Student: The target is an ATP-binding protein from Saccharothrix. What is its binding site like?

Target sequence: MTAGQDTVVLVVQDEDATSPEEVARWLREHLEGWAGFDVLLVGLVVGELYDNARRHGSPPYVLELVLDRWREALVVSVRDRAVRRAAPWRTAAGLLLVDGLSARWGVLTQAAFTTVWAELVFED

Starting binder sequence: PPAILEPPPSGFSVEEIREIFREGFPKARRVLGGEEAFEFLRSLADALAYDPAKAEELIRFIKQ

In silico complex, binder last:
Amino acid sequence: MTAGQDTVVLVVQDEDATSPEEVARWLREHLEGWAGFDVLLVGLVVGELYDNARRHGSPPYVLELVLDRWREALVVSVRDRAVRRAAPWRTAAGLLLVDGLSARWGVLTQAAFTTVWAELVFED
Amino acid sequence: PPAILEPPPSGFSVEEIREIFREGFPKARRVLGGEEAFEFLRSLADALAYDPAKAEELIRFIKQ
């Protein structure tokens, strides 16, 4: 058992059933007790990753939060079924925000899936 | 490994953009409040990608 590590997953099957508002509610439920500013930061980053997955991939989308209490870090990720290539800058406007706000982030491609992940570090 | 970002046609380097967000977010938060600061930064990211004149306007706002 890895002490201080928790993993939460939301799987979005086909579409349109899961709005940004529903994702935000899911975040609040799992980040209960967190500082409101930190919840907003997580929501912004997860929202951009989810928007990226919807624009450039196809369902199912797998949203994952991995909390590492020892490092006081949260890794958020969105996996989609990889479908198409897009111009990095034009499609990366939201990823520019992710790049500026996260400690680290990256893209993992495995078979027919693309995962975009970001590590957020909360000091204090 | 992190995704490769190409600089926008606006002429800002990726490194300049990182500094704008990392230094500018605390200032925007102080001036605008938490939620408004996030919306401002989202607007700035879109402008950096698609409207460099607007991006410069928004940058000047946060550097006051």

Tutor: The site is mostly helical, with hydrophobic side chains bordered by charged ones. The 64-residue minibinder meets it with two helices and an N-terminal loop. All structures and binding effects here are computed rather than measured.

Student: What do the binder mutations I4E and F25R do to binding?

Tutor: They enhance predicted binding, and this candidate becomes the running best. In helix 1, F25 rests against target F37. R25 keeps that contact, reaches target L41 and L101, and hydrogen-bonds to the backbone of L101 and V121. Loop position 4 only grazes the target either way. The hydrogen bonds plausibly help, though neither mutation is tested alone.

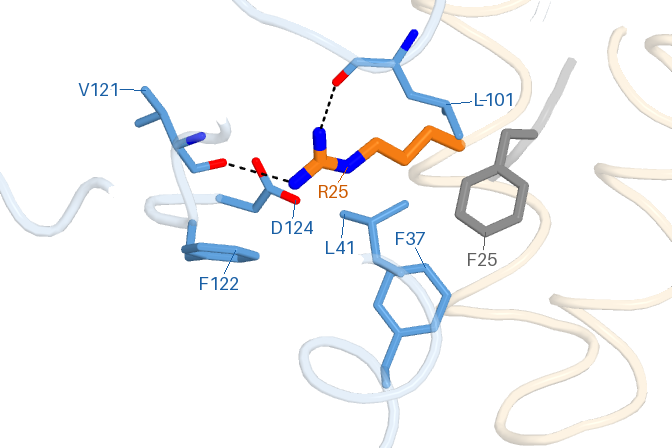
F25R is shown with target F37, L41, L101 and V121, the old side chain gray, the new one orange and target residues blue. The close-ups each come from a single predicted structure, whose polar contacts are dashed; the description keeps to bonds found in a majority of the models.

Student: Say we add R18V and R25G. Gain, loss or no real change?

Tutor: A large predicted loss, so neither is kept. Binder R18 forms a salt bridge with target D99, which valine cannot do, and glycine removes the whole R25 side chain. The candidate cannot be placed reliably, and either loss could be responsible.

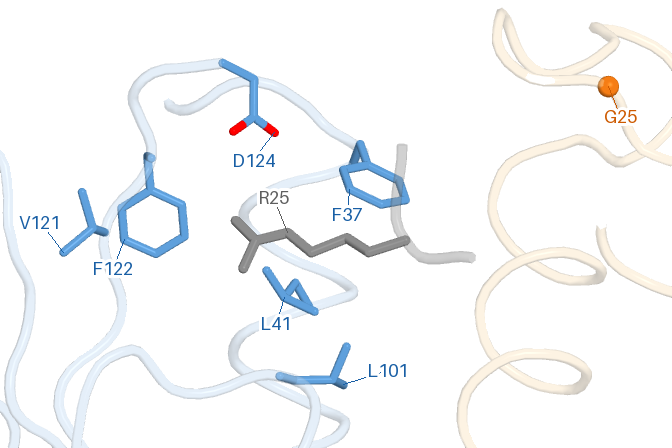
R25G is laid onto the earlier pose, beside target F37, L41, L101 and V121.

Student: Does R42M tend to improve or spoil binding?

Tutor: It is predicted to spoil it, so R42 stays. This helix 2 arginine lies against target L44, while the methionine candidate has no dependable pose. In the starting design R42 pairs with target E48 and D51, so its charge may suit this acidic edge.

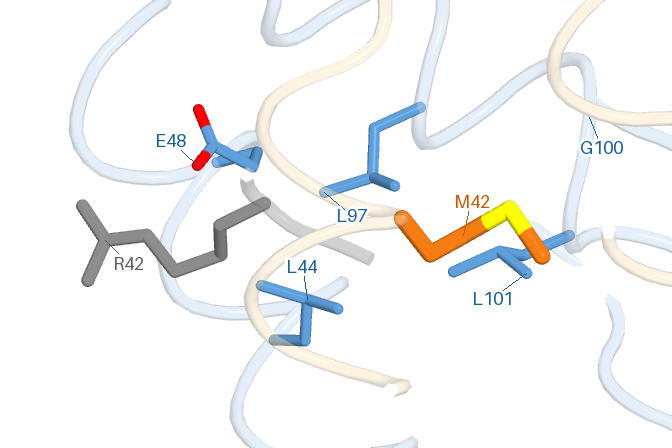
R42M is laid onto the earlier pose, near target L44, E48 and L97.

Student: Gain, loss or no change from F38E?

Tutor: A large computed gain, and E38 joins the running best. Both side chains sit against target L40 and L44 from helix 2, so the contacts do not explain it. Perhaps this position suits a polar side chain better than a bulky ring.

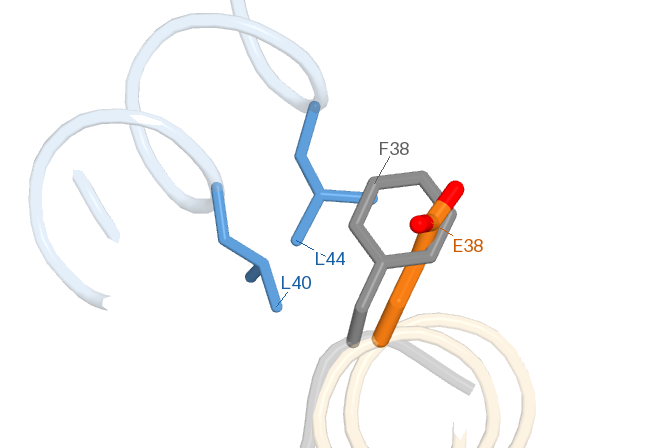
F38E is shown beside target L40 and L44.

Student: Does G34L favor or disfavor binding?

Tutor: It strongly disfavors modelled binding and is set aside. G34, in helix 2, brushes target L40. The leucine finds no stable partner, and binder A49 loses target A93. Extra bulk may disturb how the helix sits in this candidate.

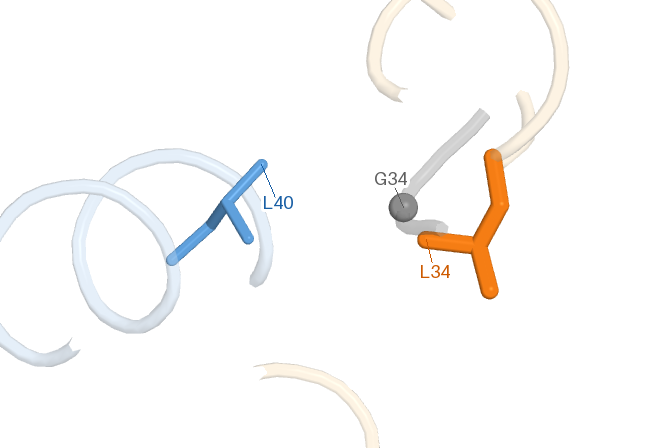
G34L is shown near target L40.

Student: Is G34L together with F21L likely to strengthen binding?

Tutor: No, predicted binding is far weaker, and the running best stands. In helix 1, L21 retains the contacts of F21 with target L97, G100 and L101, while L34 again lacks a partner. The binder shifts, and its R25 leaves target F37 and L41. Since G34L alone does badly, F21L need not be to blame.

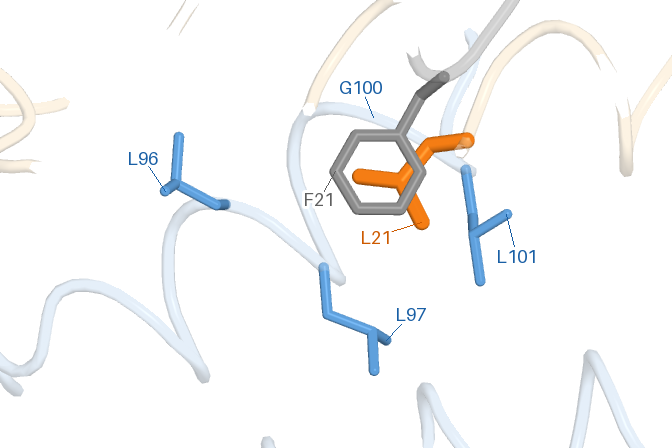
F21L is shown among target L96, L97, G100 and L101.

Student: Summarize the effect of pairing P26R with G34L.

Tutor: Enhanced binding is predicted, and both mutations are carried forward. P26 has no lasting target contact, whereas R26 forms a salt bridge with target E123. Replacing proline may also steady helix 1. L34 now settles against target G36 and F37, although binder R25 loses target L41 and its hydrogen bond to V121. The contrast with G34L alone suggests that P26R changes how the leucine is accommodated.

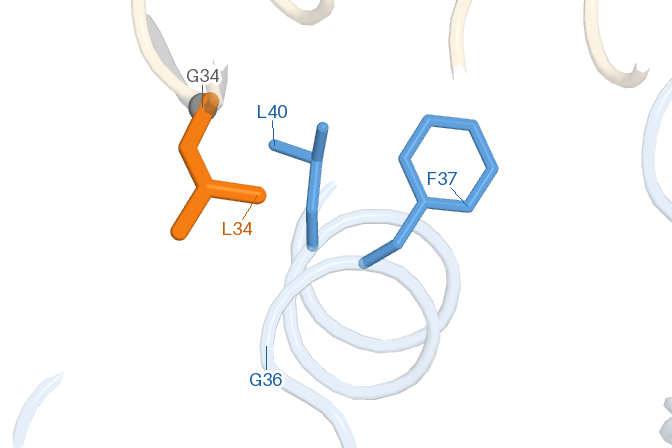
G34L is shown with target G36, F37 and L40.

Student: Suppose we introduce E6Q and D46F. Does binding rise, fall or hold?

Tutor: No real change is predicted, so the running best stays. Loop residue E6 gives up its salt bridge with target R90, while F46 in helix 2 presses on target A93, which D46 only skims. The effects may be small, or they may cancel.

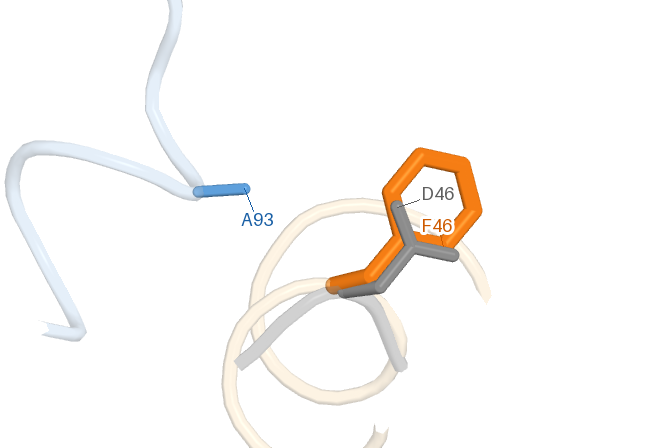
D46F is shown beside target A93.

Student: Would L5A with F21K improve or spoil binding?

Tutor: The pair is expected to spoil it badly and is dropped. Loop residue L5 lies against target L95, L96 and D99, contacts that alanine loses. K21 keeps target L96 and G100 but loses L97. The binder moves, and its A3 lets go of target W105. Reduced hydrophobic cover and a charge among leucines could both contribute.

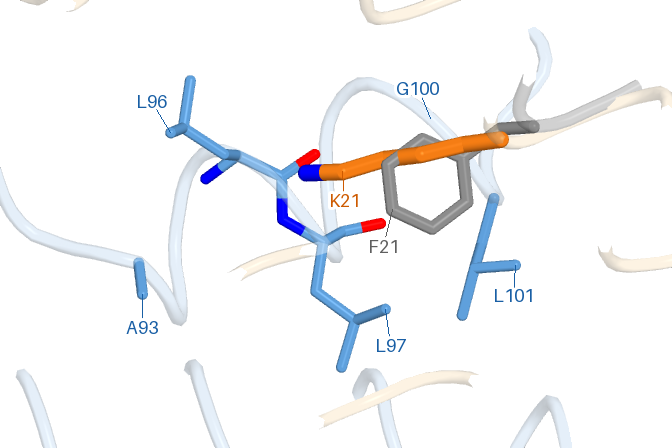
F21K is shown among target A93, L96, L97 and G100.

Student: Gain, loss or no change from F21Q and A49S?

Tutor: A large predicted loss, so neither is adopted. Binder F21 covers target L96, L97 and G100, and A49 in helix 2 meets target A93. No trustworthy pose emerges, but making both contacts polar probably suits this hydrophobic stretch poorly.

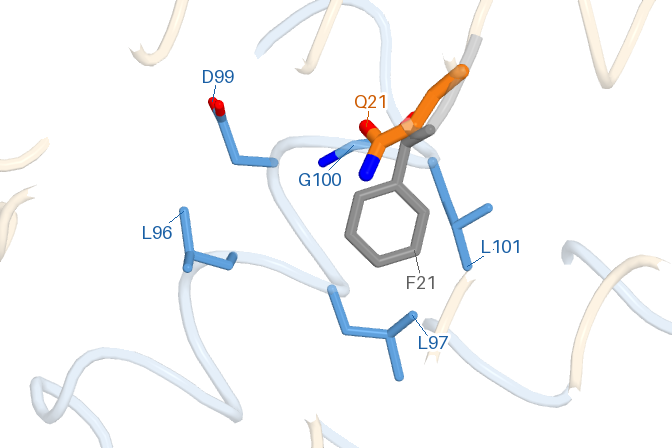
F21Q is shown with target L96, L97, G100 and L101.

Student: Do R25L and A28L favor or disfavor binding?

Tutor: They heavily disfavor it in the predictions and are discarded. Binder R25 and A28 both touch target F37 from helix 1. Leucine cannot replace the arginine's hydrogen bond to the backbone of target L101, and it may crowd position 28. With the candidate's placement uncertain, both reasons are inferences.

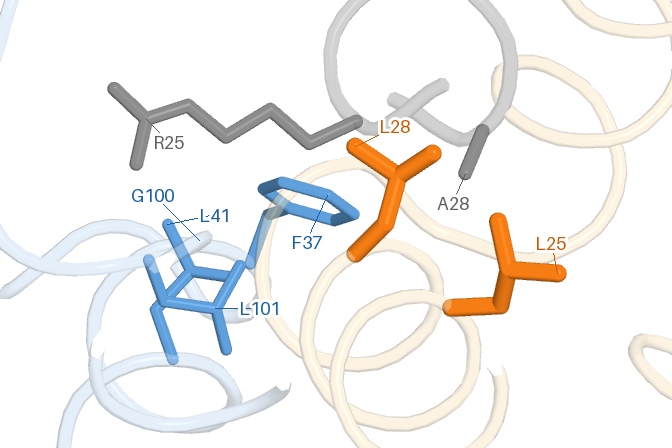
R25L and A28L are laid onto the earlier pose, near target F37, L41 and L101.

Student: Are L5V and F21L likely to strengthen binding?

Tutor: No, they are predicted to be neutral, leaving the running best in place. V5 loses the contacts of L5 and only grazes target W89 and T91, while L21 keeps target L97 and G100. New contacts may compensate, including binder P2 against target W105 and a hydrogen bond from binder R22 to the backbone of target S102. Position 21 apparently can tolerate another hydrophobic residue.

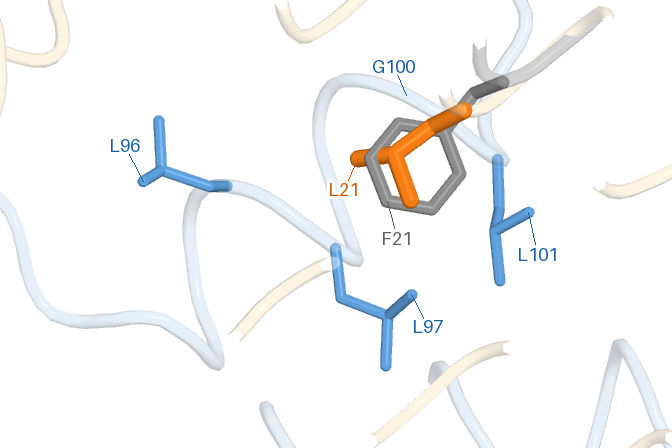
F21L is shown beside target L96, L97, G100 and L101.

Student: What is the consequence of E6Y with E38R?

Tutor: Computed binding is about the same, and neither is retained. Y6 trades the salt bridge with target R90 for contact with L95 and D99, including a hydrogen bond to D99. R38 keeps target L40 but loses L44. Tolerance of this reversal suggests that position 38 does not require a negative charge.

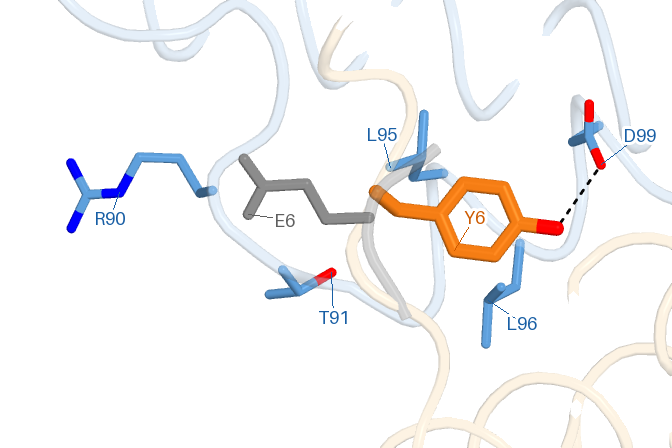
E6Y is shown with target R90, L95 and D99.

Student: Say we put in R25W and A28L. Gain, loss or no real change?

Tutor: A large modelled loss, so R25 and A28 remain. The candidate has no reliable pose. Tryptophan may be unable to lie on target F37 while hydrogen-bonding to the L101 backbone as arginine does. However, A28L accompanies both this mutation and R25L, so crowding at position 28 could explain both results.

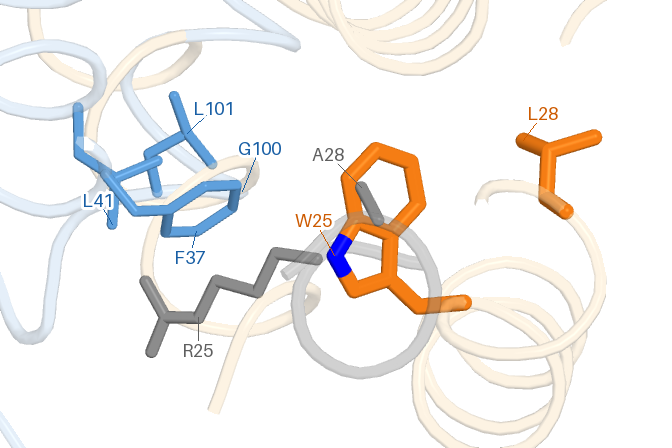
R25W and A28L are laid onto the earlier pose, beside target F37, L41 and L101.

Student: Do A3L and L48A tend to improve or spoil binding?

Tutor: They seem to do neither in the predictions, and the running best holds. Loop residue A3 touches target W105 and shares a backbone hydrogen bond with it, whereas L3 meets target V107 and binder L5 picks up W105. The loop appears adaptable. Position 48 in helix 2 scarcely reaches target L96 with either side chain.

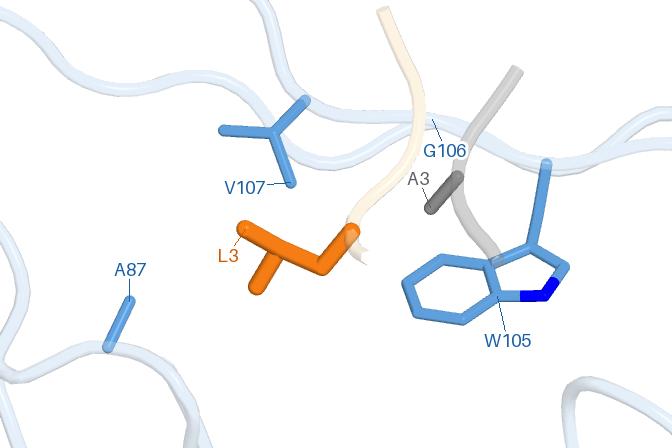
A3L is shown near target W105, G106 and V107.

Student: Gain, loss or no change from E38S?

Tutor: No appreciable change is predicted, so E38 stays. Serine only brushes target L40 and L44, where glutamate makes fuller contact, and binder R25 regains target L41. This suggests that F38E helps more by removing phenylalanine than by supplying glutamate.

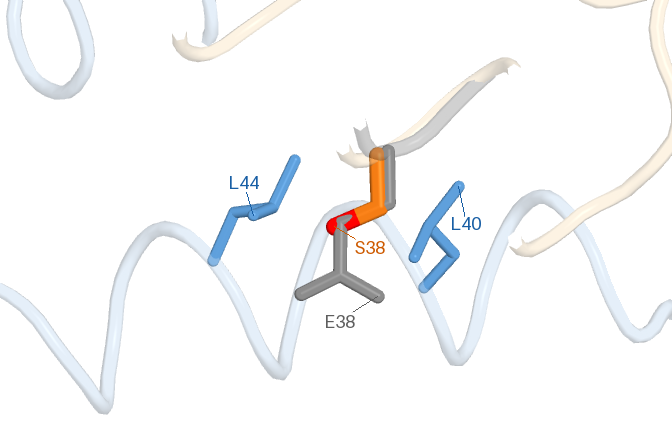
E38S is shown beside target L40 and L44.

Student: Which candidate is best overall?

Tutor: The one carrying I4E, F25R, P26R, G34L and F38E. Its predicted binding is far better than that of the start, and its interface is modelled with confidence.

Final binder sequence: PPAELEPPPSGFSVEEIREIFREGRRKARRVLGLEEAEEFLRSLADALAYDPAKAEELIRFIKQ

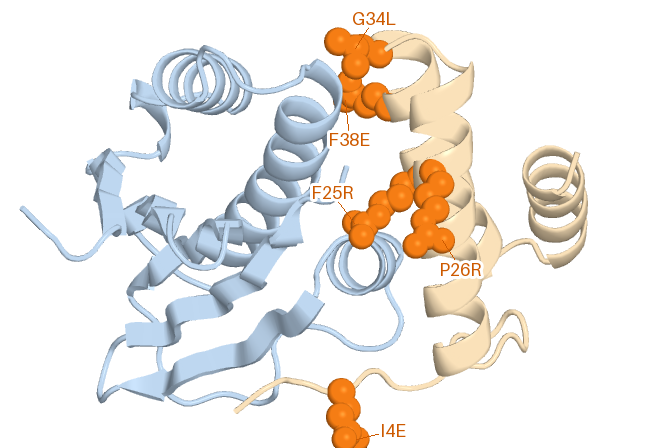
The final complex is shown with the target pale blue, the binder pale orange and side chains that differ from the start as orange spheres.

Student: What does this target want from a binder?

Tutor: The predictions favor a hydrophobic center, with binder L5, I17 and F21 over the target's stretch from L95 to G100, and small A45 and A49 against target A93. Binder A28, L34 and A37 gather around target F37, alongside R25, which both packs there and hydrogen-bonds to the target backbone. Around the edge, binder R18, R26, R29 and R42 pair with target D99, E123, D38 and E48, respectively.

Binder positions 3, 6, 46 and 48 appear tolerant, and position 38 accepts several polar side chains. The predictions argue against phenylalanine at 38, methionine at 42 and leucine at 34 without R26. On the less direct evidence of paired mutations, they also favor keeping position 21 hydrophobic, position 25 arginine and position 28 small.